# A minibinder on an exposed strand of a prealbumin-like domain

The starting design was an 84-residue minibinder, set strand to strand against a prealbumin-like fold domain-containing protein from Hoyosella rhizosphaerae. All structures and binding outcomes here were computed, and none was measured in an assay.

Target sequence: MTGDVTFSTSPGVVEVQFVSIDPADTECVAKLRDGVDSFIILDQETAVLDGDGNGTVAFTGLEPGGYWADGTCGDDVFELEQLVVPANGGTGSLDLLMELFDGIFGSS

Starting design: SIPRVKYVEIEEDEDTGHVRLRVRIPKEDDNVEATVSRSGNIVTVTLPNGVIIEMRMSRPATATATATPDGDDLDVDVDIVPLN

Computed backbone of the complex, before any changes:
């Protein structure tokens, strides 16, 4: 009986979703680690599992770049997973200029 | 809200199993104390800014952490010595 962990990334954020089918598991621990030296834990969060065995936590305020992450649920130790927290895309100014050109010439 | 590590250096003597670790972090307040704990083969060093260094050794080990202020930074030296 094993659990599962899912990581998702967005600018400044890593979300962590745990699921465990082991009824003895009441909480899971997420560990966010340095992207070069994974023995360095930058932060960790404890997710309390609900009655269906689901738990969610998030790491916020993250600089763009690579990270390692893992976690545990009871006796289950999940494998390290490499993550990339994206830079906030600076498409606004350039993208707006291109849309303005399209609006003048292409759409009406 | 995520603590920073400015650099880390690690050196292992494979003949003796000694590990020396140097970590530099920003000094965020008056707390300059690093703490060390051990659980089986895992040595855990908790830095004042909340960074945790988790070292899985091939055998049980002891560790000593020394934190030295250097301007706006804190230098932490960790010596990890296997138990015989």
């Amino acid at each position: 009986m094993t659990g599962d962990v899912t990581f998702s990334t967005s600018p400044g954020v890593v979300e962590v979703q745990f699921v465990s089918i082991d009824p003895a598991d009441t909480e899971c621990v997420a560990k966010l680690r340095d992207g070069v030296d994974s023995f360095i834990i930058l932060d960790q969060e404890t997710a309390v599992l609900d009655g269906d065995g689901n738990g969610t936590v998030a790491f916020t305020g993250l600089e763009p770049g690579g990270y390692w992450a893992d976690g545990t649920c009871g006796d289950d130790v999940f494998e390290l997973e490499q993550l990339v927290v994206p830079a906030n895309g600076g498409t606004g100014s350039l993208d707006l200029l291109m849309e303005l050109f399209d609006g003048i010439f292409g759409s009406s | 809200s995520i603590p920073r590590v400015k650099y880390v250096e690690i050196e292992e003597d494979e003949d003796t199993g000694h590990v020396r670790l140097r970590v530099r972090i920003p000094k965020e307040d008056d707390n300059v104390e690093a703490t060390v704990s051990r659980s089986g083969n895992i040595v855990t060093v908790t830095l004042p800014n909340g960074v945790i260094i988790e070292m899985r050794m091939s055998r049980p080990a002891t560790a000593t952490a020394t934190a030295t202020p250097d301007g706006d930074d804190l230098d932490v030296d960790v010596d990890i010595v296997p138990l015989n």

In the binder's fifth strand, I52 and E54 formed backbone hydrogen bonds with target I41 and F39, and E54 made salt bridges with target K31 and R33. Binder V8, L21, I53 and M55 gathered around target F39, while V5 met target I40 and I2 lay against target D43 and L62. Each candidate carried binder mutations and was compared with the reference, the best design up to that point.

## The pairing strand and the N-terminal loop

I53Q replaced an isoleucine that rested against target F39. The candidate showed a large loss of predicted affinity. It could not be placed reliably on the target, probably because a polar amide is a poor substitute for branched hydrocarbon beside an aromatic ring.

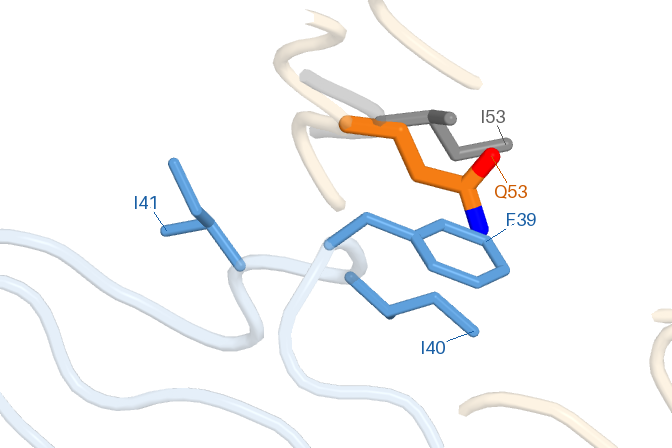
I53Q overlaid on the reference pose near target F39, I40 and I41, with the old side chain gray, the new one orange and target residues blue. Only one of the repeated predictions is pictured each time, with dashes for its possible hydrogen bonds; the description keeps to bonds found in a majority of the models.

I2R changed the loop residue lying against target D43 and L62. This candidate was predicted to perform worse than the reference. Its pose was uncertain. Arginine might seem a natural partner for D43, but nonpolar contact with L62 may have mattered more.

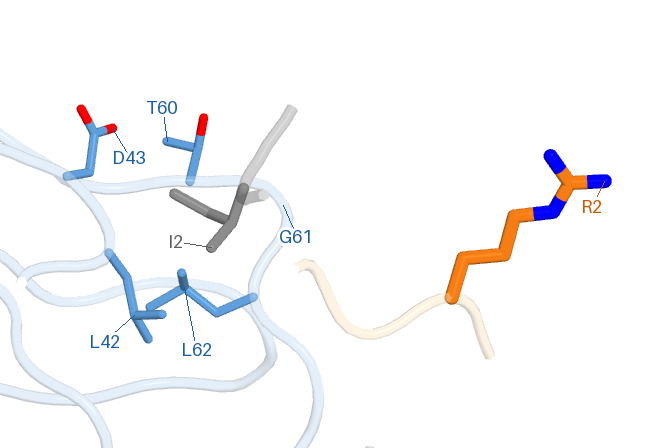
I2R overlaid on the reference pose near target D43 and L62.

V51E and I53L altered a valine that grazed target I40 and I41 and the isoleucine beside target F39. With both adopted, the target was expected to be held far more weakly. No dependable pose emerged. A charge near nonpolar residues could have been responsible, as could leucine's different shape and weaker preference for strands.

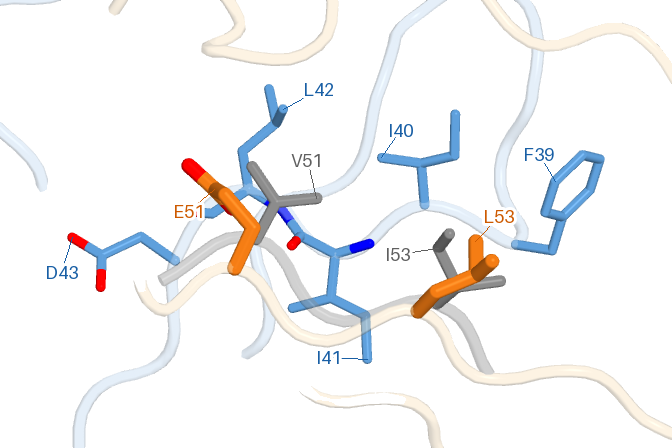
V51E and I53L overlaid on the reference pose near target F39, I40 and I41.

V51A shortened the same valine at the fringe of target I40 and I41. Predicted affinity rose, and the candidate became the reference. Alanine touched those residues just as lightly, so the contacts did not explain the gain, although a smaller side chain may have let the strands settle together.

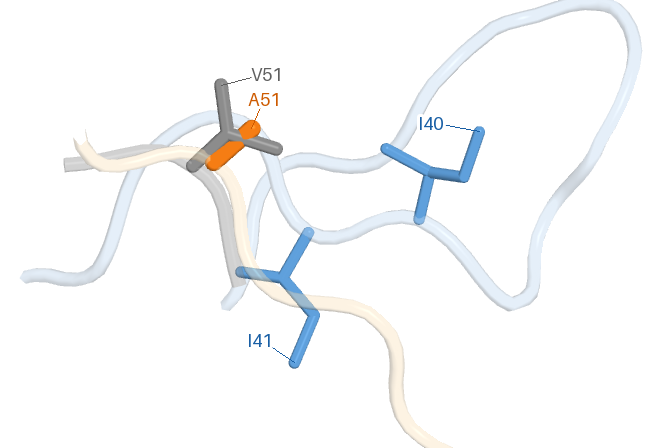
V51A beside target I40 and I41.

## The salt bridges and the paired backbone

I52T and E54W changed both residues that were hydrogen-bonded to the target backbone. Each also leaned on target I41, and E54 bridged to target K31 and R33. The candidate was predicted to perform far worse than the reference. Its placement was unresolved. Tryptophan cannot form salt bridges and threonine offers less nonpolar surface, so either could have contributed.

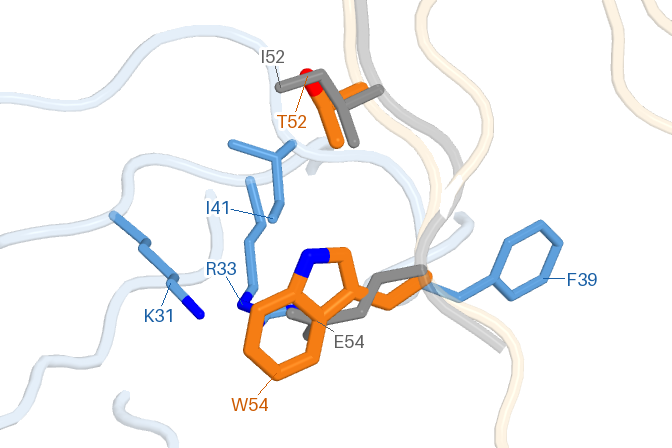
I52T and E54W overlaid on the reference pose near target K31, R33, F39 and I41.

I2K replaced the isoleucine then touching target L42, D43 and L62, while E54D shortened the partner of target K31 and R33. Together they were expected to loosen the hold on the target greatly. No trustworthy pose was found. Aspartate kept the charge but may have lacked the reach, and lysine may have shared arginine's drawback at position 2.

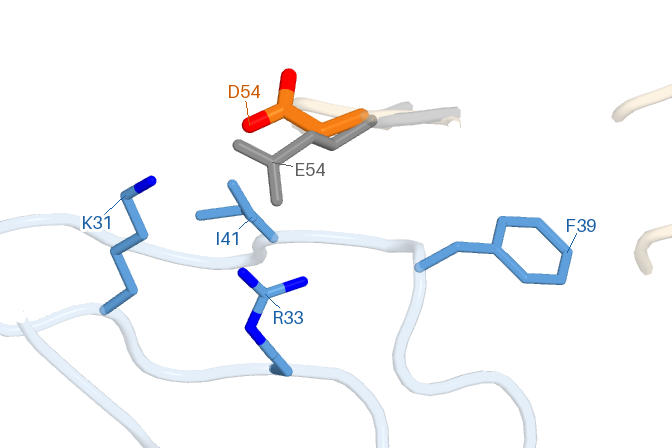
E54D overlaid on the reference pose near target K31 and R33.

L21I reshaped a leucine touching target F39, and E54I removed the carboxylate facing target K31 and R33. Predicted affinity fell steeply. The binding mode was left undefined. Isoleucine favors strands, but that presumably could not replace the charge pairing, and the part played by L21I was unknown.

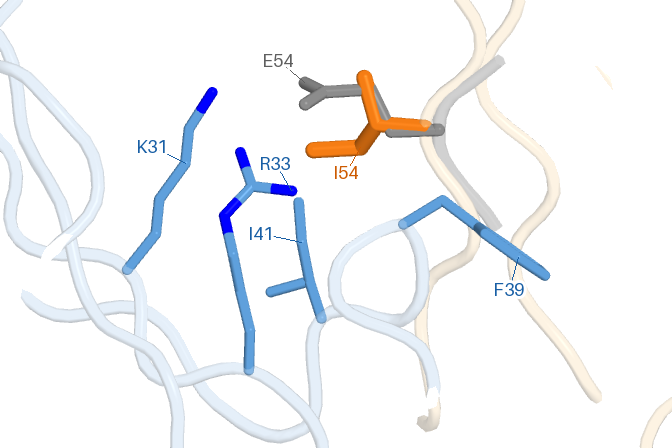
E54I overlaid on the reference pose near target K31, R33 and I41.

## The surfaces around target F39 and I41

V8L enlarged a valine touching target F39, and I52V trimmed the isoleucine resting on target I41. In the prediction, this candidate did far worse than the reference. L8 reached target D37 and I40 as well as F39, but binder L21 lost contact with F39. V52 kept its backbone hydrogen bond while its side chain no longer met I41. The added contacts apparently did not make up for those lost.

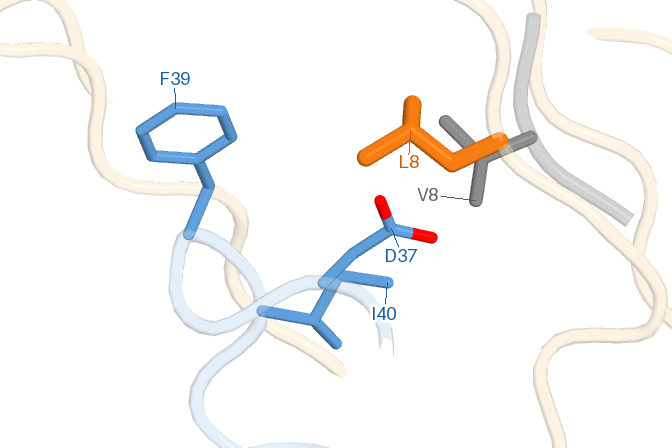
V8L beside target D37, F39 and I40.

I10R changed a residue with no steady target contact, and I52M changed the one lying on target I41. With this pair, the target was expected to be held more tightly, and both mutations entered the reference. R10 lay against target F39, while M52 kept both the backbone bond and the side-chain contact with I41. Arginine's contact with the ring or methionine's flexible fit may have helped, but their effects were not separated.

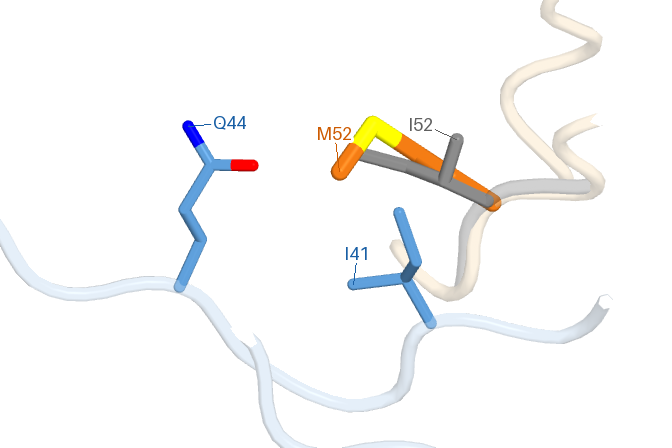
I52M beside target I41 and Q44.

## The loop near target L62 and the margin near L42

I2Y replaced the isoleucine against target L42, D43 and L62, and D73N neutralized a residue with no steady target contact. The result was a gain in predicted affinity, and this candidate became the reference. Y2 lay against target D43, T60 and L62 and formed a hydrogen bond with the T60 backbone. N73 made no lasting contact, and binder R10 slipped away from target F39. Tyrosine's combination of ring and hydroxyl was a plausible cause, though D73N may have helped by removing a negative charge from the binder of an acidic target.

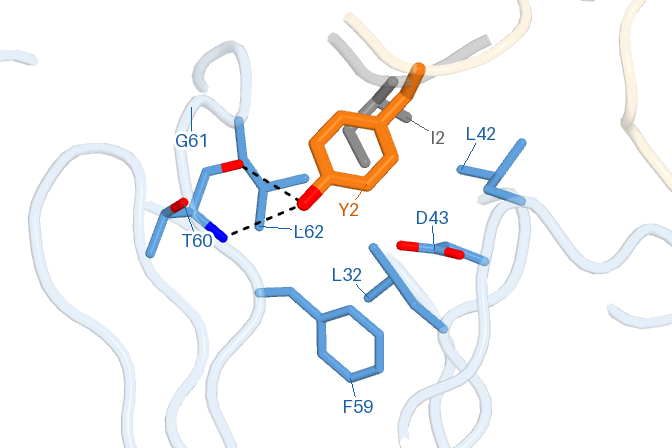
I2Y beside target D43, T60 and L62.

R10M and A51Q altered two residues that only brushed the target, the first at F39 and the second at I40 and I41. The candidate was predicted to perform worse than the reference. M10 made no steady contact, while Q51 reached target L42. Binder Y2 gained a hydrogen bond to target D43 and binder M52 met target Q44, but Y2 lost its bond and packing with target T60, and binder P3 lost its contact with L42. The longer residue at 51 may have displaced the N-terminal loop.

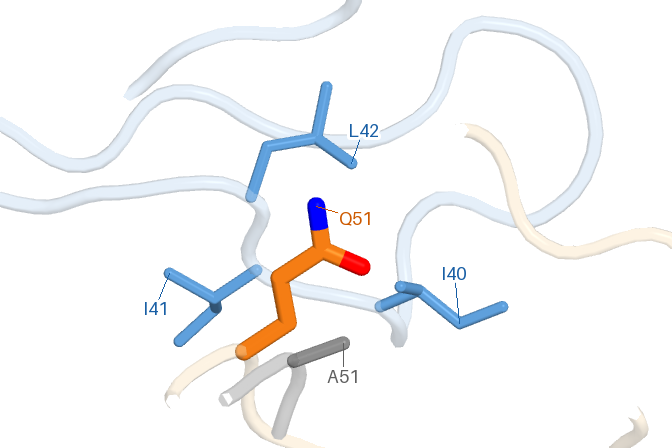
A51Q beside target I40, I41 and L42.

## The strand pair and its aromatic neighbor

L21T changed the leucine against target F39, and A51E the alanine skimming target I40 and I41. Had both been adopted, the modelled hold would have been far weaker. The candidate had no reliable pose. Threonine probably covered the ring less well, and glutamate again put a charge by nonpolar residues, so the loss could not be assigned to either.

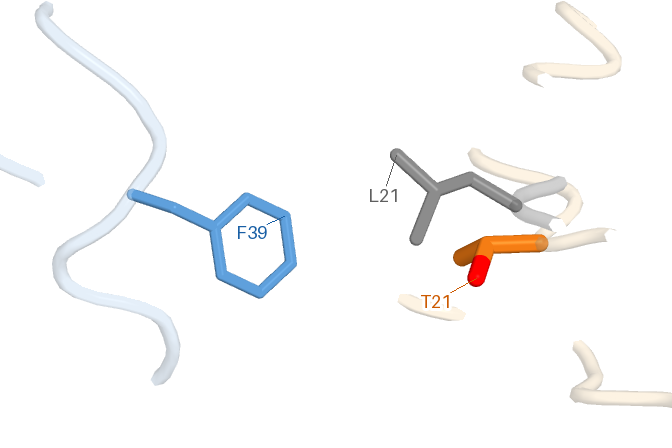
L21T overlaid on the reference pose near target F39.

L21M and E54M put methionine in place of a contact with target F39 and of the partner of target K31 and R33. Predicted affinity dropped sharply. The position on the target was uncertain. Methionine approximates glutamate's length without its charge, which suggested that reach alone was insufficient, although L21M may also have contributed.

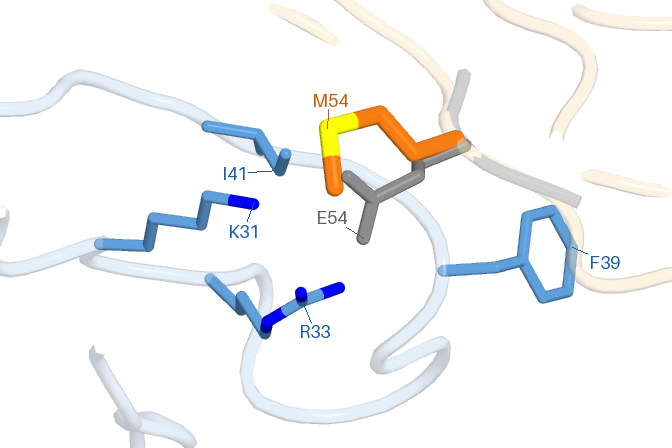
E54M overlaid on the reference pose near target K31, R33 and I41.

A51I and M52Y enlarged the alanine near target I40 and I41 and the methionine resting on I41. The computed performance was far below that of the reference. I51 reached target L42, and Y52 kept both interactions with I41 while adding a hydrogen bond to target Q44. Yet binder Y2 again lost target T60, and binder P3 lost L42. The resemblance to the A51Q candidate suggested that bulk at 51 disturbed the loop, though neither mutation was tested alone.

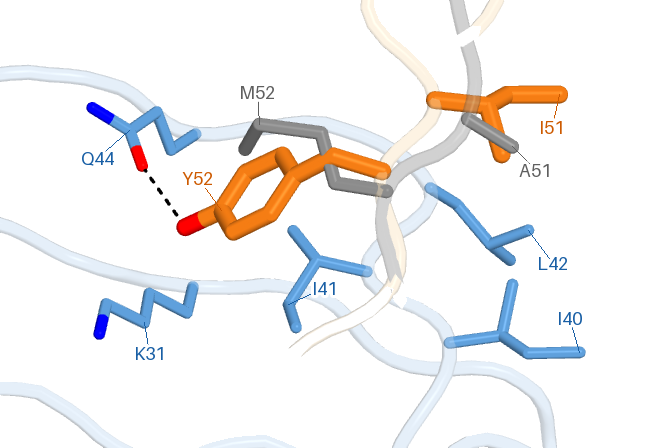
A51I and M52Y beside target I41, L42 and Q44.

## The basic patch at target K31 and R33

E54F replaced the glutamate that bridged to target K31 and R33, bonded to the F39 backbone and touched I41. With this single mutation, the target was expected to be held far more weakly. No convincing pose was obtained. An aromatic ring can associate with cations, but here it appeared to be no substitute for the carboxylate.

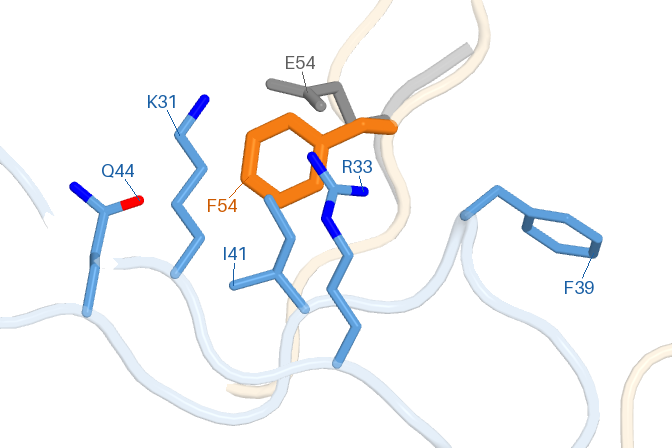
E54F overlaid on the reference pose near target K31, R33 and I41.

E54L and M55E exchanged that same salt-bridging glutamate and the neighboring methionine, which lay on target F39. The candidate suffered a large loss of predicted affinity. Its pose was again indeterminate. Adjacent side chains in a strand point to opposite faces, so the relocated charge probably faced F39 instead of the basic pair.

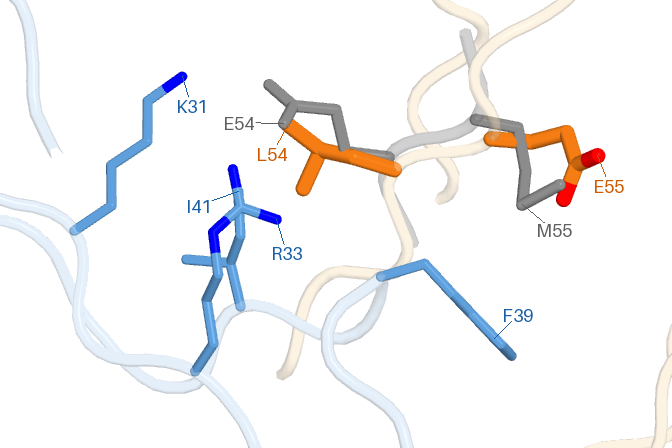
E54L and M55E overlaid on the reference pose near target K31, R33 and F39.

## The complex as a whole

The best design carried I2Y, I10R, V51A, I52M and D73N. It was predicted to bind far better than the starting design, and its interface was modelled with confidence.

Final design: SYPRVKYVEREEDEDTGHVRLRVRIPKEDDNVEATVSRSGNIVTVTLPNGAMIEMRMSRPATATATATPDGDNLDVDVDIVPLN

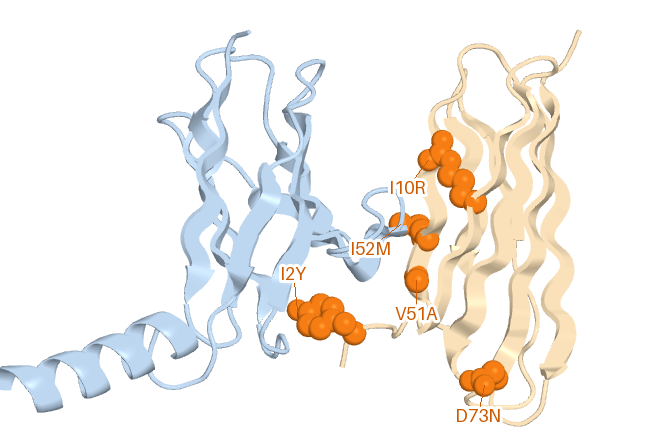
The final complex, with the target pale blue, the binder pale orange and side chains that differ from the start as orange spheres.

The predictions favored a binder that paired its backbone with target F39 and I41 through positions 54 and 52. At 54 they favored glutamate, reaching target K31 and R33, and every candidate that replaced it fared far worse. At 52 they favored enough nonpolar side chain to cover target I41, as isoleucine and methionine did.

Around target F39, the favored residues were the nonpolar V8, L21 and M55. I53 was also best retained, although it was not among the final model's main contacts. In the binder's loop, the predictions favored tyrosine at 2 against target T60 and L62, with P3 on target L42 and V5 on target I40, and they preferred a small alanine at 51.

Judged largely from paired mutations, the features to avoid were positive charge at 2, bulk or charge at 51, polar substitutions at 21, 53 and 55, and new contacts made at the expense of existing ones.